A two-helix minibinder against a Dietzia acyl-CoA dehydrogenase

The surface that concerns us lay on an acyl-CoA dehydrogenase from Dietzia. It was mostly helical, a stretch of leucines, valines and alanines with charged residues among them, and a 69-residue minibinder covered it with two helices. Every structure and every effect on binding here was a computed estimate, presumably reasonable but never measured.

The target sequence, possibly one domain of the enzyme: MRSRILIALAAEQVGLARRCLEMAVEYAGTRQQFGRTIGSFQGIKHKLVDLLVAIELAEATVLDASGGAEQGSDGPSAAEVADLAAASRVLASRAAMTAAEEAIQVHGGIGFAWEHPLHHYFRRAKADQLLFGDEYAYVQAIGESLTAR

The starting binder: DEERRLEWIERVEELVEEVKDYAVEKFDEFLEALDDPDSDDDAREAFREFVREVVRAFREGWRELRRER

The predicted pose of the binder on its target:
Amino acid sequence: MRSRILIALAAEQVGLARRCLEMAVEYAGTRQQFGRTIGSFQGIKHKLVDLLVAIELAEATVLDASGGAEQGSDGPSAAEVADLAAASRVLASRAAMTAAEEAIQVHGGIGFAWEHPLHHYFRRAKADQLLFGDEYAYVQAIGESLTAR
Amino acid sequence: DEERRLEWIERVEELVEEVKDYAVEKFDEFLEALDDPDSDDDAREAFREFVREVVRAFREGWRELRRER
């Protein structure tokens, strides 16, 4: 039961992160400062790339965890599904918060505007982060699992 | 199995770094595509191509990593 809830939350967080990234990359590829697109500046480029890869890792763990419940004998064990669910929750929460924060930063002043949708995505990312404990609680649970034998 | 999980995490981190290096190159190609006067693609299509190539590279590496597990 808890693993399915964590997987569903993580999947929603991946989707939220991806929408934030899409807005940020599109803006970075069209907005110009100093005669070049802002995406060409190395700091912005590397942040957006880091976000894309983080999102793909989180989605991969969500898909692996969700596939285990439906694949029968060839899928991961219940213990493996629980680990994947916890990992997906941590990775998806980090991706969603980072994506929302970086998307706002990339948009600059307009990213803070009430009319821009990014404010709603940031608020949702924060709420999702808190729904079933904070990230630190999941990190502690993973650490305890790693020390158990 | 704890040692096995730590090795897995390290392998995942290596994959992430390799894909990040590749993604930086593809991001530059995305920006060049936006400047191409012969292209009738808009920024949205150029973004989709950038994402598609990076995702393909990540998923190929992820698939191989899963086989070794």
């Amino acid at each position: 039961m808890r693993s399915r809830i964590l997987i569903a939350l993580a999947a929603e967080q991946v989707g939220l992160a991806r929408r934030c990234l899409e807005m940020a990359v599109e803006y970075a590829g069209t907005r110009q400062q100093f005669g070049r697109t802002i995406g060409s500046f190395q700091g912005i480029k590397h942040k957006l790339v880091d976000l894309l890869v983080a999102i793909e890792l989180a989605e991969a763990t969500v898909l692996d965890a969700s596939g285990g419940a439906e694949q029968g004998s060839d899928g991961p064990s219940a213990a493996e599904v629980a680990d994947l669910a916890a990992a997906s929750r941590v990775l998806a929460s980090r991706a969603a918060m980072t994506a929302a924060e970086e998307a706002i930063q990339v948009h600059g002043g307009i990213g803070f505007a009430w009319e821009h949708p990014l404010h709603h995505y940031f608020r949702r990312a924060k709420a999702d982060q808190l729904l079933f404990g904070d990230e630190y609680a999941y990190v502690q649970a993973i650490g305890e699992s790693l020390t158990a034998r | 199995d704890e040692e096995r999980r730590l090795e897995w995490i390290e392998r995942v981190e290596e994959l992430v770094e390799e894909v990040k290096d590749y993604a930086v190159e593809k991001f530059d190609e995305f920006l060049e595509a936006l400047d191409d006067p012969d292209s009738d693609d808009d920024a949205r299509e150029a973004f989709r191509e950038f994402v598609r190539e990076v995702v393909r590279a990540f998923r190929e590496g992820w698939r191989e990593l899963r086989r070794e597990r």

Each round made one substitution in the working design, meaning the best binder up to that point.

Round one was p.Phe27Asn, in the binder's first helix, and the call was that predicted binding went down. The phenylalanine had rested against target Gly39, Lys45, Leu48 and Val49. With asparagine, the binder could not be placed reliably, so its new contacts were unknown. A small polar amide probably could not replace a broad nonpolar ring. Phenylalanine stayed.

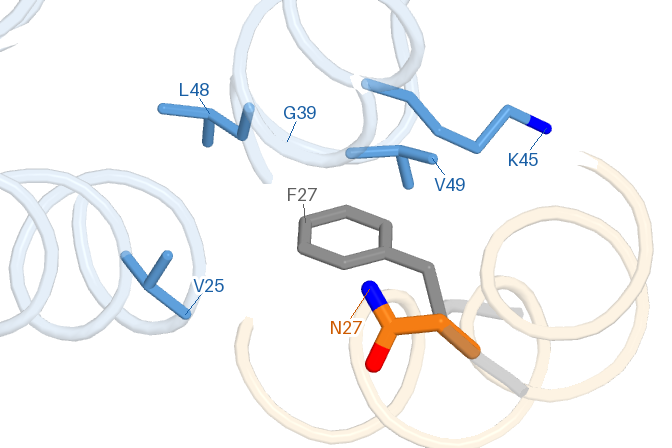
The p.Phe27Asn variant laid onto the earlier pose, with the old side chain gray, the new one orange, and target Val25, Gly39, Lys45, Leu48 and Val49 blue. Dashes in these pictures mark polar contacts in a single prediction; some don't hold up in repeat predictions, and the text doesn't count them.

Round two tried p.Val55Gly, in the second helix. Set against the working design, it ranked far higher for predicted binding. Valine had pressed against target Glu56, whereas glycine only grazed it, and binder Phe58 gained a contact with target Val53. Glycine usually costs a helix stability, but removing a branched side chain here may have let the neighbouring ring settle better. This became the working design.

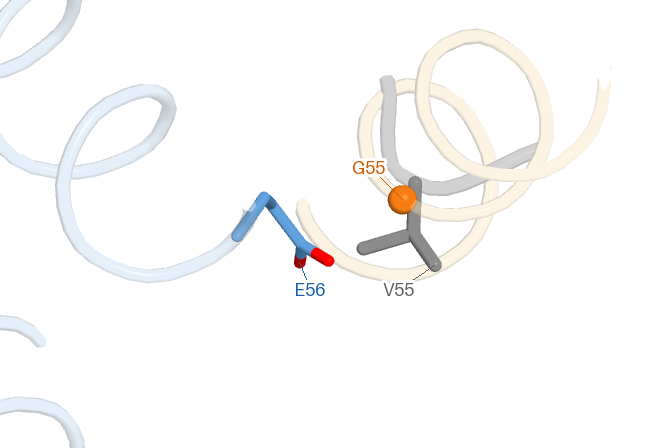
The p.Val55Gly substitution beside target Glu56.

The short version for round three, p.Leu31Pro in the first helix, was far worse predicted binding. Leucine had touched target Gly39 and Ser40, while proline made no lasting contact. The binder shifted, and although its second helix gained contacts, its Phe27 lost target Val25, Gly39 and Val49. Proline lacks a backbone hydrogen bond donor and probably distorted the helix. It was dropped.

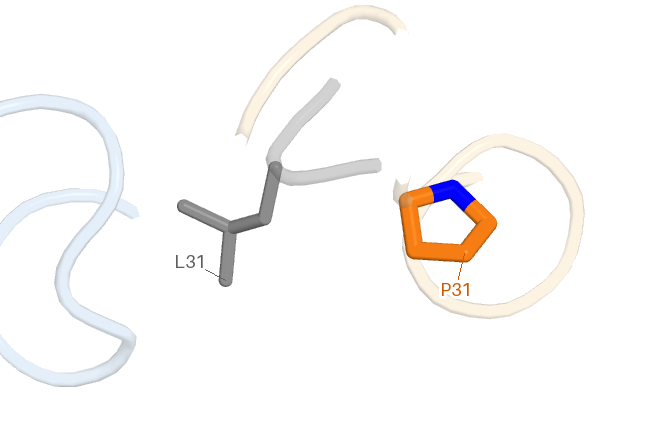
The p.Leu31Pro site, with the old binder laid onto the new pose.

For round four, p.Asp28Glu in the first helix, the direction of predicted binding was downward. Both acids formed a salt bridge with target Lys45, and the longer glutamate also leaned against it. The contacts did not explain the decline, and aspartate was retained.

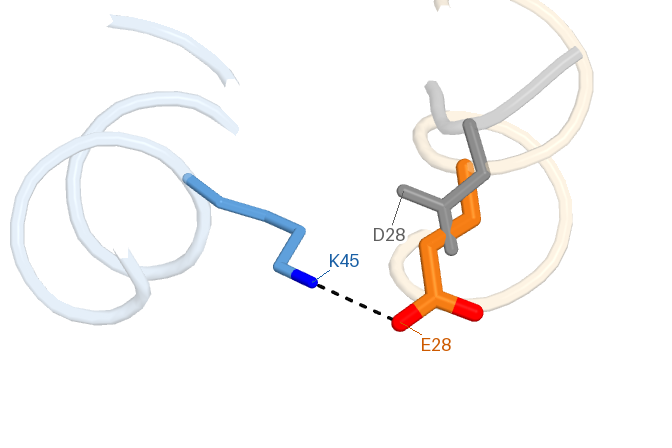
The p.Asp28Glu substitution beside target Lys45.

In round five, the p.Glu13Met variant's modelled affinity was roughly maintained. Neither side chain at this first-helix position engaged the target consistently, so methionine presumably had little to bury itself against. The working design stood.

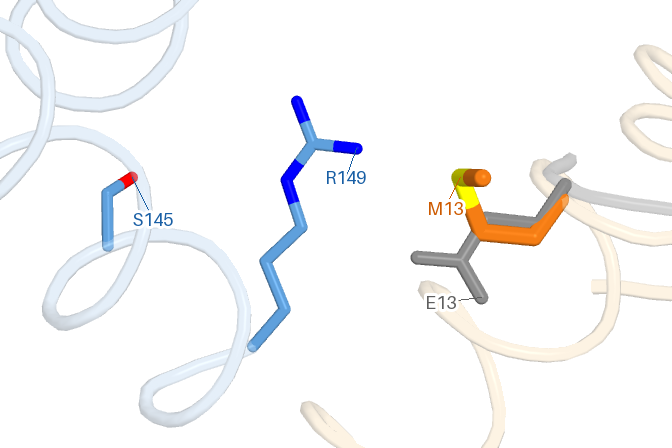
The p.Glu13Met site with target Ser145 and Arg149.

Round six brought p.Phe50Tyr, in the second helix, and the call was weaker predicted binding. Both rings lay against target Leu52, and binder Val24 picked up target His46. The added hydroxyl may have been poorly suited to nonpolar surroundings, though the contacts showed no clear cause. Phenylalanine was kept.

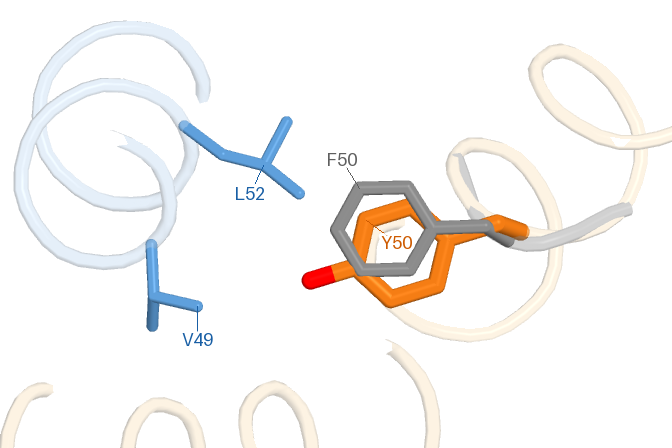
The p.Phe50Tyr substitution with target Val49 and Leu52.

Round seven tested p.Glu13Asp. Compared with the working design, it ranked about equally for predicted binding. Aspartate, like glutamate and methionine, found no regular partner, although binder Phe30 gained target Gly29. The position seemed tolerant, and glutamate remained.

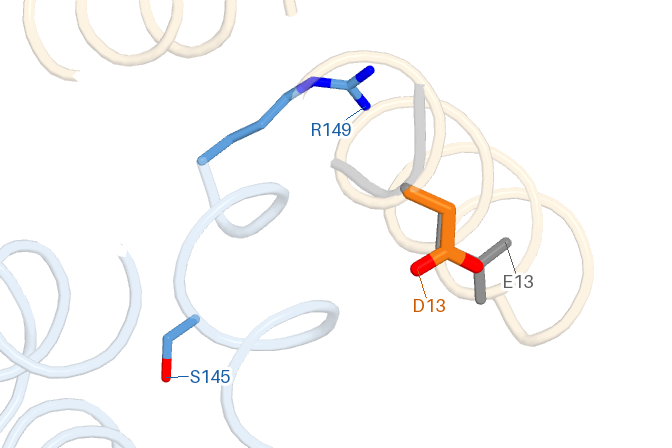
The p.Glu13Asp site with target Ser145 and Arg149.

In brief, round eight's p.Val24Tyr, in the first helix, was expected to leave binding about the same. Valine had touched target Val49. Tyrosine kept that contact, reached target His46 and hydrogen bonded to target Asp50, but binder Lys20 lost its own contact with that valine. The gains and the loss may have cancelled, and the substitution was not adopted.

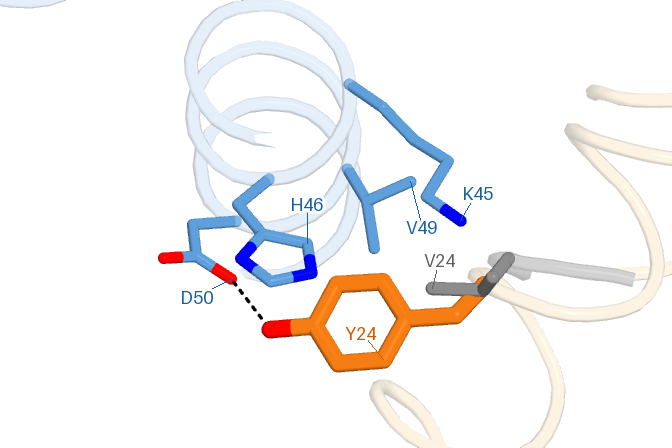
The p.Val24Tyr substitution with target Lys45, His46, Val49 and Asp50.

With round nine's p.Trp62Glu, in the second helix, predicted binding headed steeply downward. Tryptophan had covered target Leu57, Ala60 and Thr61 and hydrogen bonded to target Asp64. The variant gave no trustworthy arrangement of the complex. Glutamate offers neither a large nonpolar face nor a hydrogen bond donor, and the nearby aspartate might have repelled it. Tryptophan stayed.

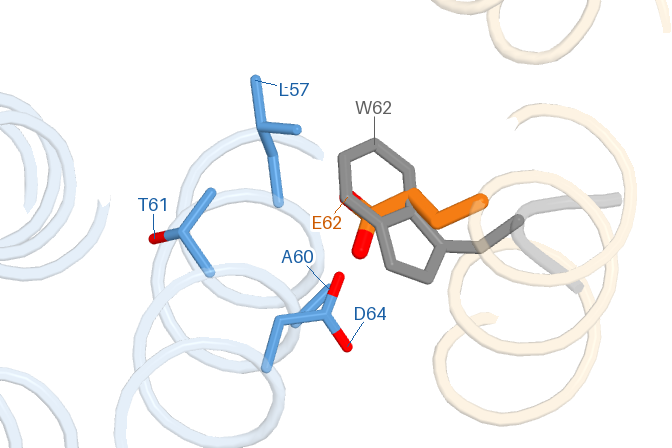
The p.Trp62Glu variant laid onto the earlier pose, with target Leu57, Ala60, Thr61 and Asp64.

In round ten, the p.Leu34Phe variant's computed affinity decreased sharply. This first-helix leucine had sat against target Gly29, but phenylalanine held no stable contact. The binder moved, gaining contacts that included a salt bridge from its Arg5 to target Asp83. Meanwhile its Phe27 lost target Val25 and Leu48, and its Phe30 also lost that valine. The ring was probably too bulky for such a close approach, and leucine was kept.

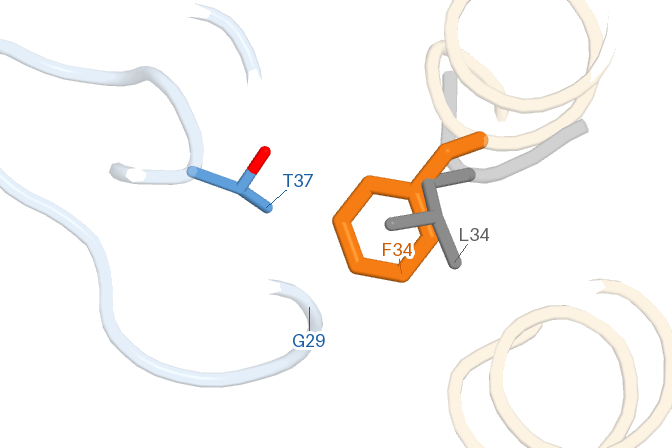
The p.Leu34Phe site with target Gly29 and Thr37, the old binder laid onto the new pose.

The call in round eleven, for p.Val16Ile in the first helix, was lower predicted binding. Both side chains met target Val53, so the contacts left the cost of the extra carbon unexplained. Valine remained.

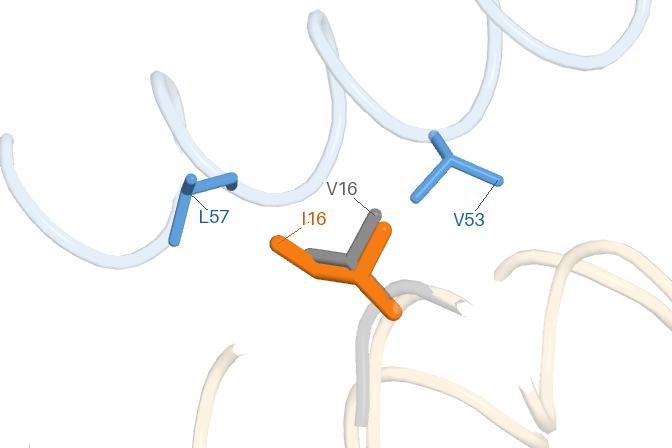
The p.Val16Ile substitution with target Val53 and Leu57.

Round twelve tried p.Val51Ile, in the second helix. Benchmarked against the working design, it ranked higher for predicted binding. Valine had only brushed target Arg18, Leu52 and Glu56, whereas isoleucine settled against the leucine, probably thanks to its longer reach. Binder Val19 also gained target Val53, binder Phe30 gained target Gly29, and binder Arg44 formed a salt bridge with target Glu26. The same chemical change had thus fared oppositely at two sites. It was carried forward alongside binder Gly55.

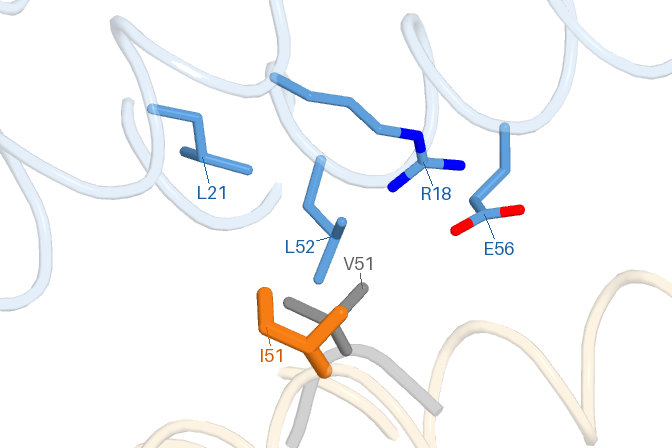
The p.Val51Ile substitution with target Arg18, Leu21, Leu52 and Glu56.

The short version for round thirteen, p.Phe47Ser in the second helix, was better predicted binding. Phenylalanine had contacted target Glu22 and Val25, while serine met target Val25 and Glu26. Binder Ile51 moved from target Leu52 to Leu21 and Glu22, and binder Arg44 now lay against target Glu26, though binder Phe27 lost target Val25 and Val49. Removing the ring may have given its neighbours room to fit. Serine joined the working design.

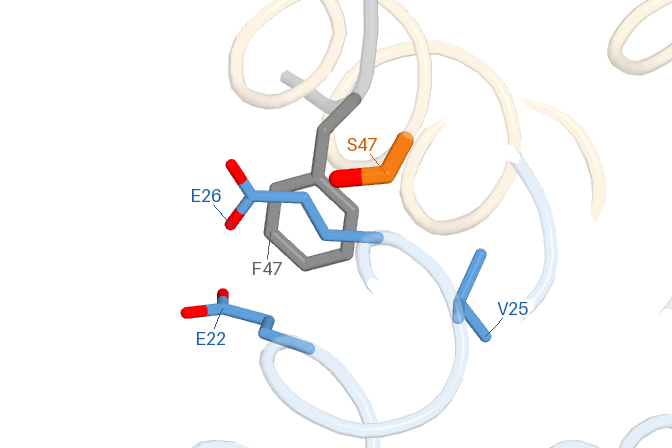
The p.Phe47Ser substitution with target Glu22, Val25 and Glu26.

For round fourteen, p.Phe30Tyr in the first helix, predicted binding took no clear direction. Both rings touched target Val25 and Gly29, and tyrosine added a hydrogen bond to that valine's backbone. The bond may only have repaid the cost of taking the hydroxyl out of water. Phenylalanine was retained.

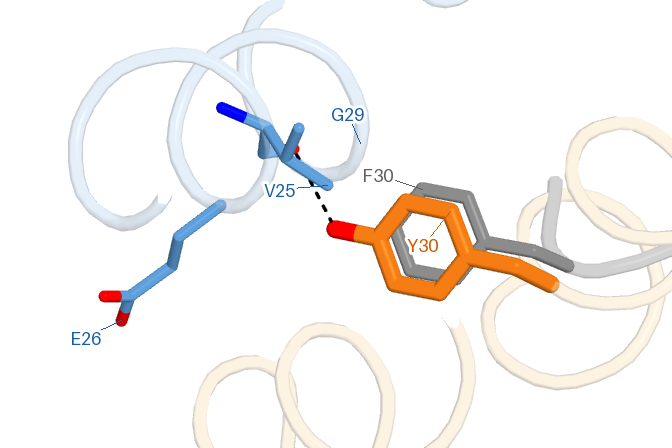
The p.Phe30Tyr substitution with target Val25, Glu26 and Gly29.

In round fifteen, the p.Arg4Gln variant's predicted affinity held about level. Neither residue, near the start of the first helix, kept in contact with the target, which probably explained why the charge mattered little. Arginine stayed.

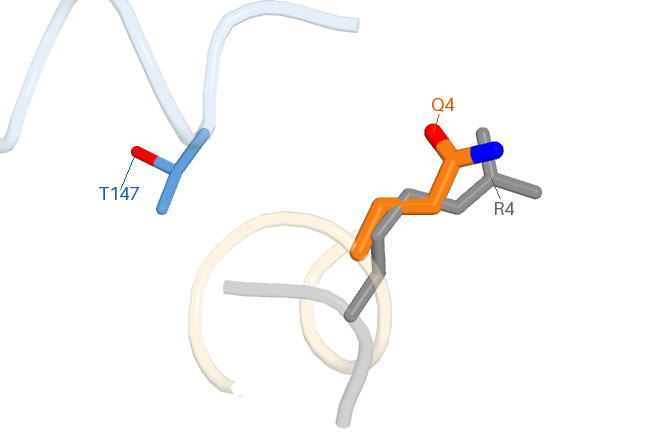
The p.Arg4Gln site with target Thr147.

Round sixteen was p.Ile9Ala, also in the first helix, and the call on predicted binding was flat. Isoleucine had no persistent target contact to lose, and alanine made none. The working design was unchanged.

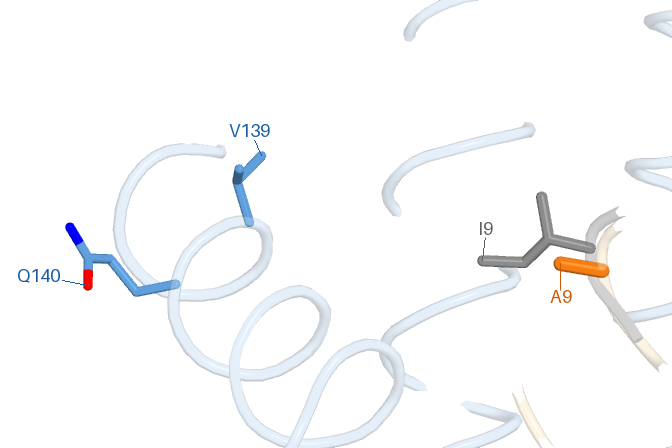
The p.Ile9Ala site with target Val139 and Gln140.

Round seventeen tested p.Ile9Val. Against the working design, it ranked about equally for modelled binding. Valine likewise found no steady partner. Binder Phe27 regained target Val25, and binder Arg48 formed a salt bridge with target Glu22, without evident benefit. Isoleucine was kept.

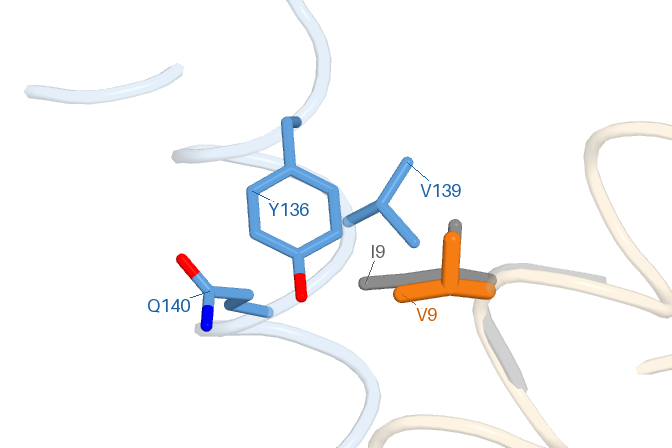
The p.Ile9Val site with target Tyr136, Val139 and Gln140.

The best design overall combined p.Val55Gly, p.Val51Ile and p.Phe47Ser. It ranked far above the start for predicted binding, and its interface was modelled with confidence.

Its sequence: DEERRLEWIERVEELVEEVKDYAVEKFDEFLEALDDPDSDDDAREASREFIREVGRAFREGWRELRRER

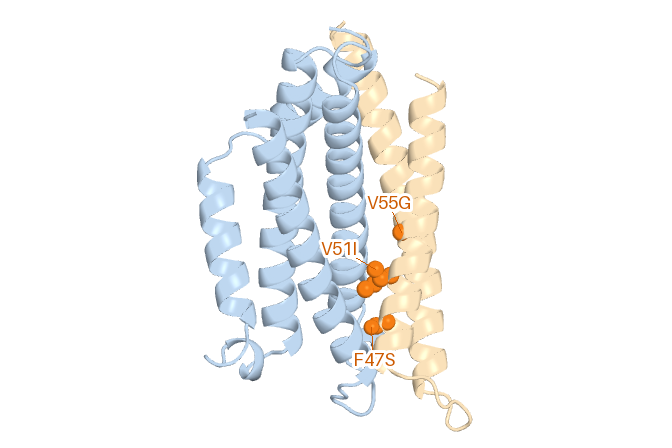
The final complex, with the target pale blue, the binder pale orange, and the p.Phe47Ser, p.Val51Ile and p.Val55Gly sites as orange spheres.

So what did this target want? On the binder's first helix, the predictions favored an aromatic Phe27 against target Gly39, Lys45 and Leu48, with Leu31 and Leu34 approaching the target's glycines. Binder Val16 suited target Val53. On the second helix, they favored Phe50 against target Val25 and Leu52, and Trp62 over target Leu57 and Ala60 with a hydrogen bond to Asp64. Binder Asp28 paired with target Lys45. The binder's nonpolar Val54 and Phe58 also lay in the interface, and its Lys20, Arg44, Arg59 and Arg66 paired with target acids, though none of these six was varied.

The predicted gains all came from adjusting side-chain size along the binder's second helix: glycine at 55, a small serine at 47 and a slightly longer isoleucine at 51. Extra hydrogen bonds from binder positions 24 and 30 brought no clear advantage, nor did the changes at 4, 9 and 13. What the predictions advised against in the binder was trading the rings at 27 or 62 for smaller polar or acidic groups, putting proline at 31, and enlarging the side chains at 16, 28, 34 or 50.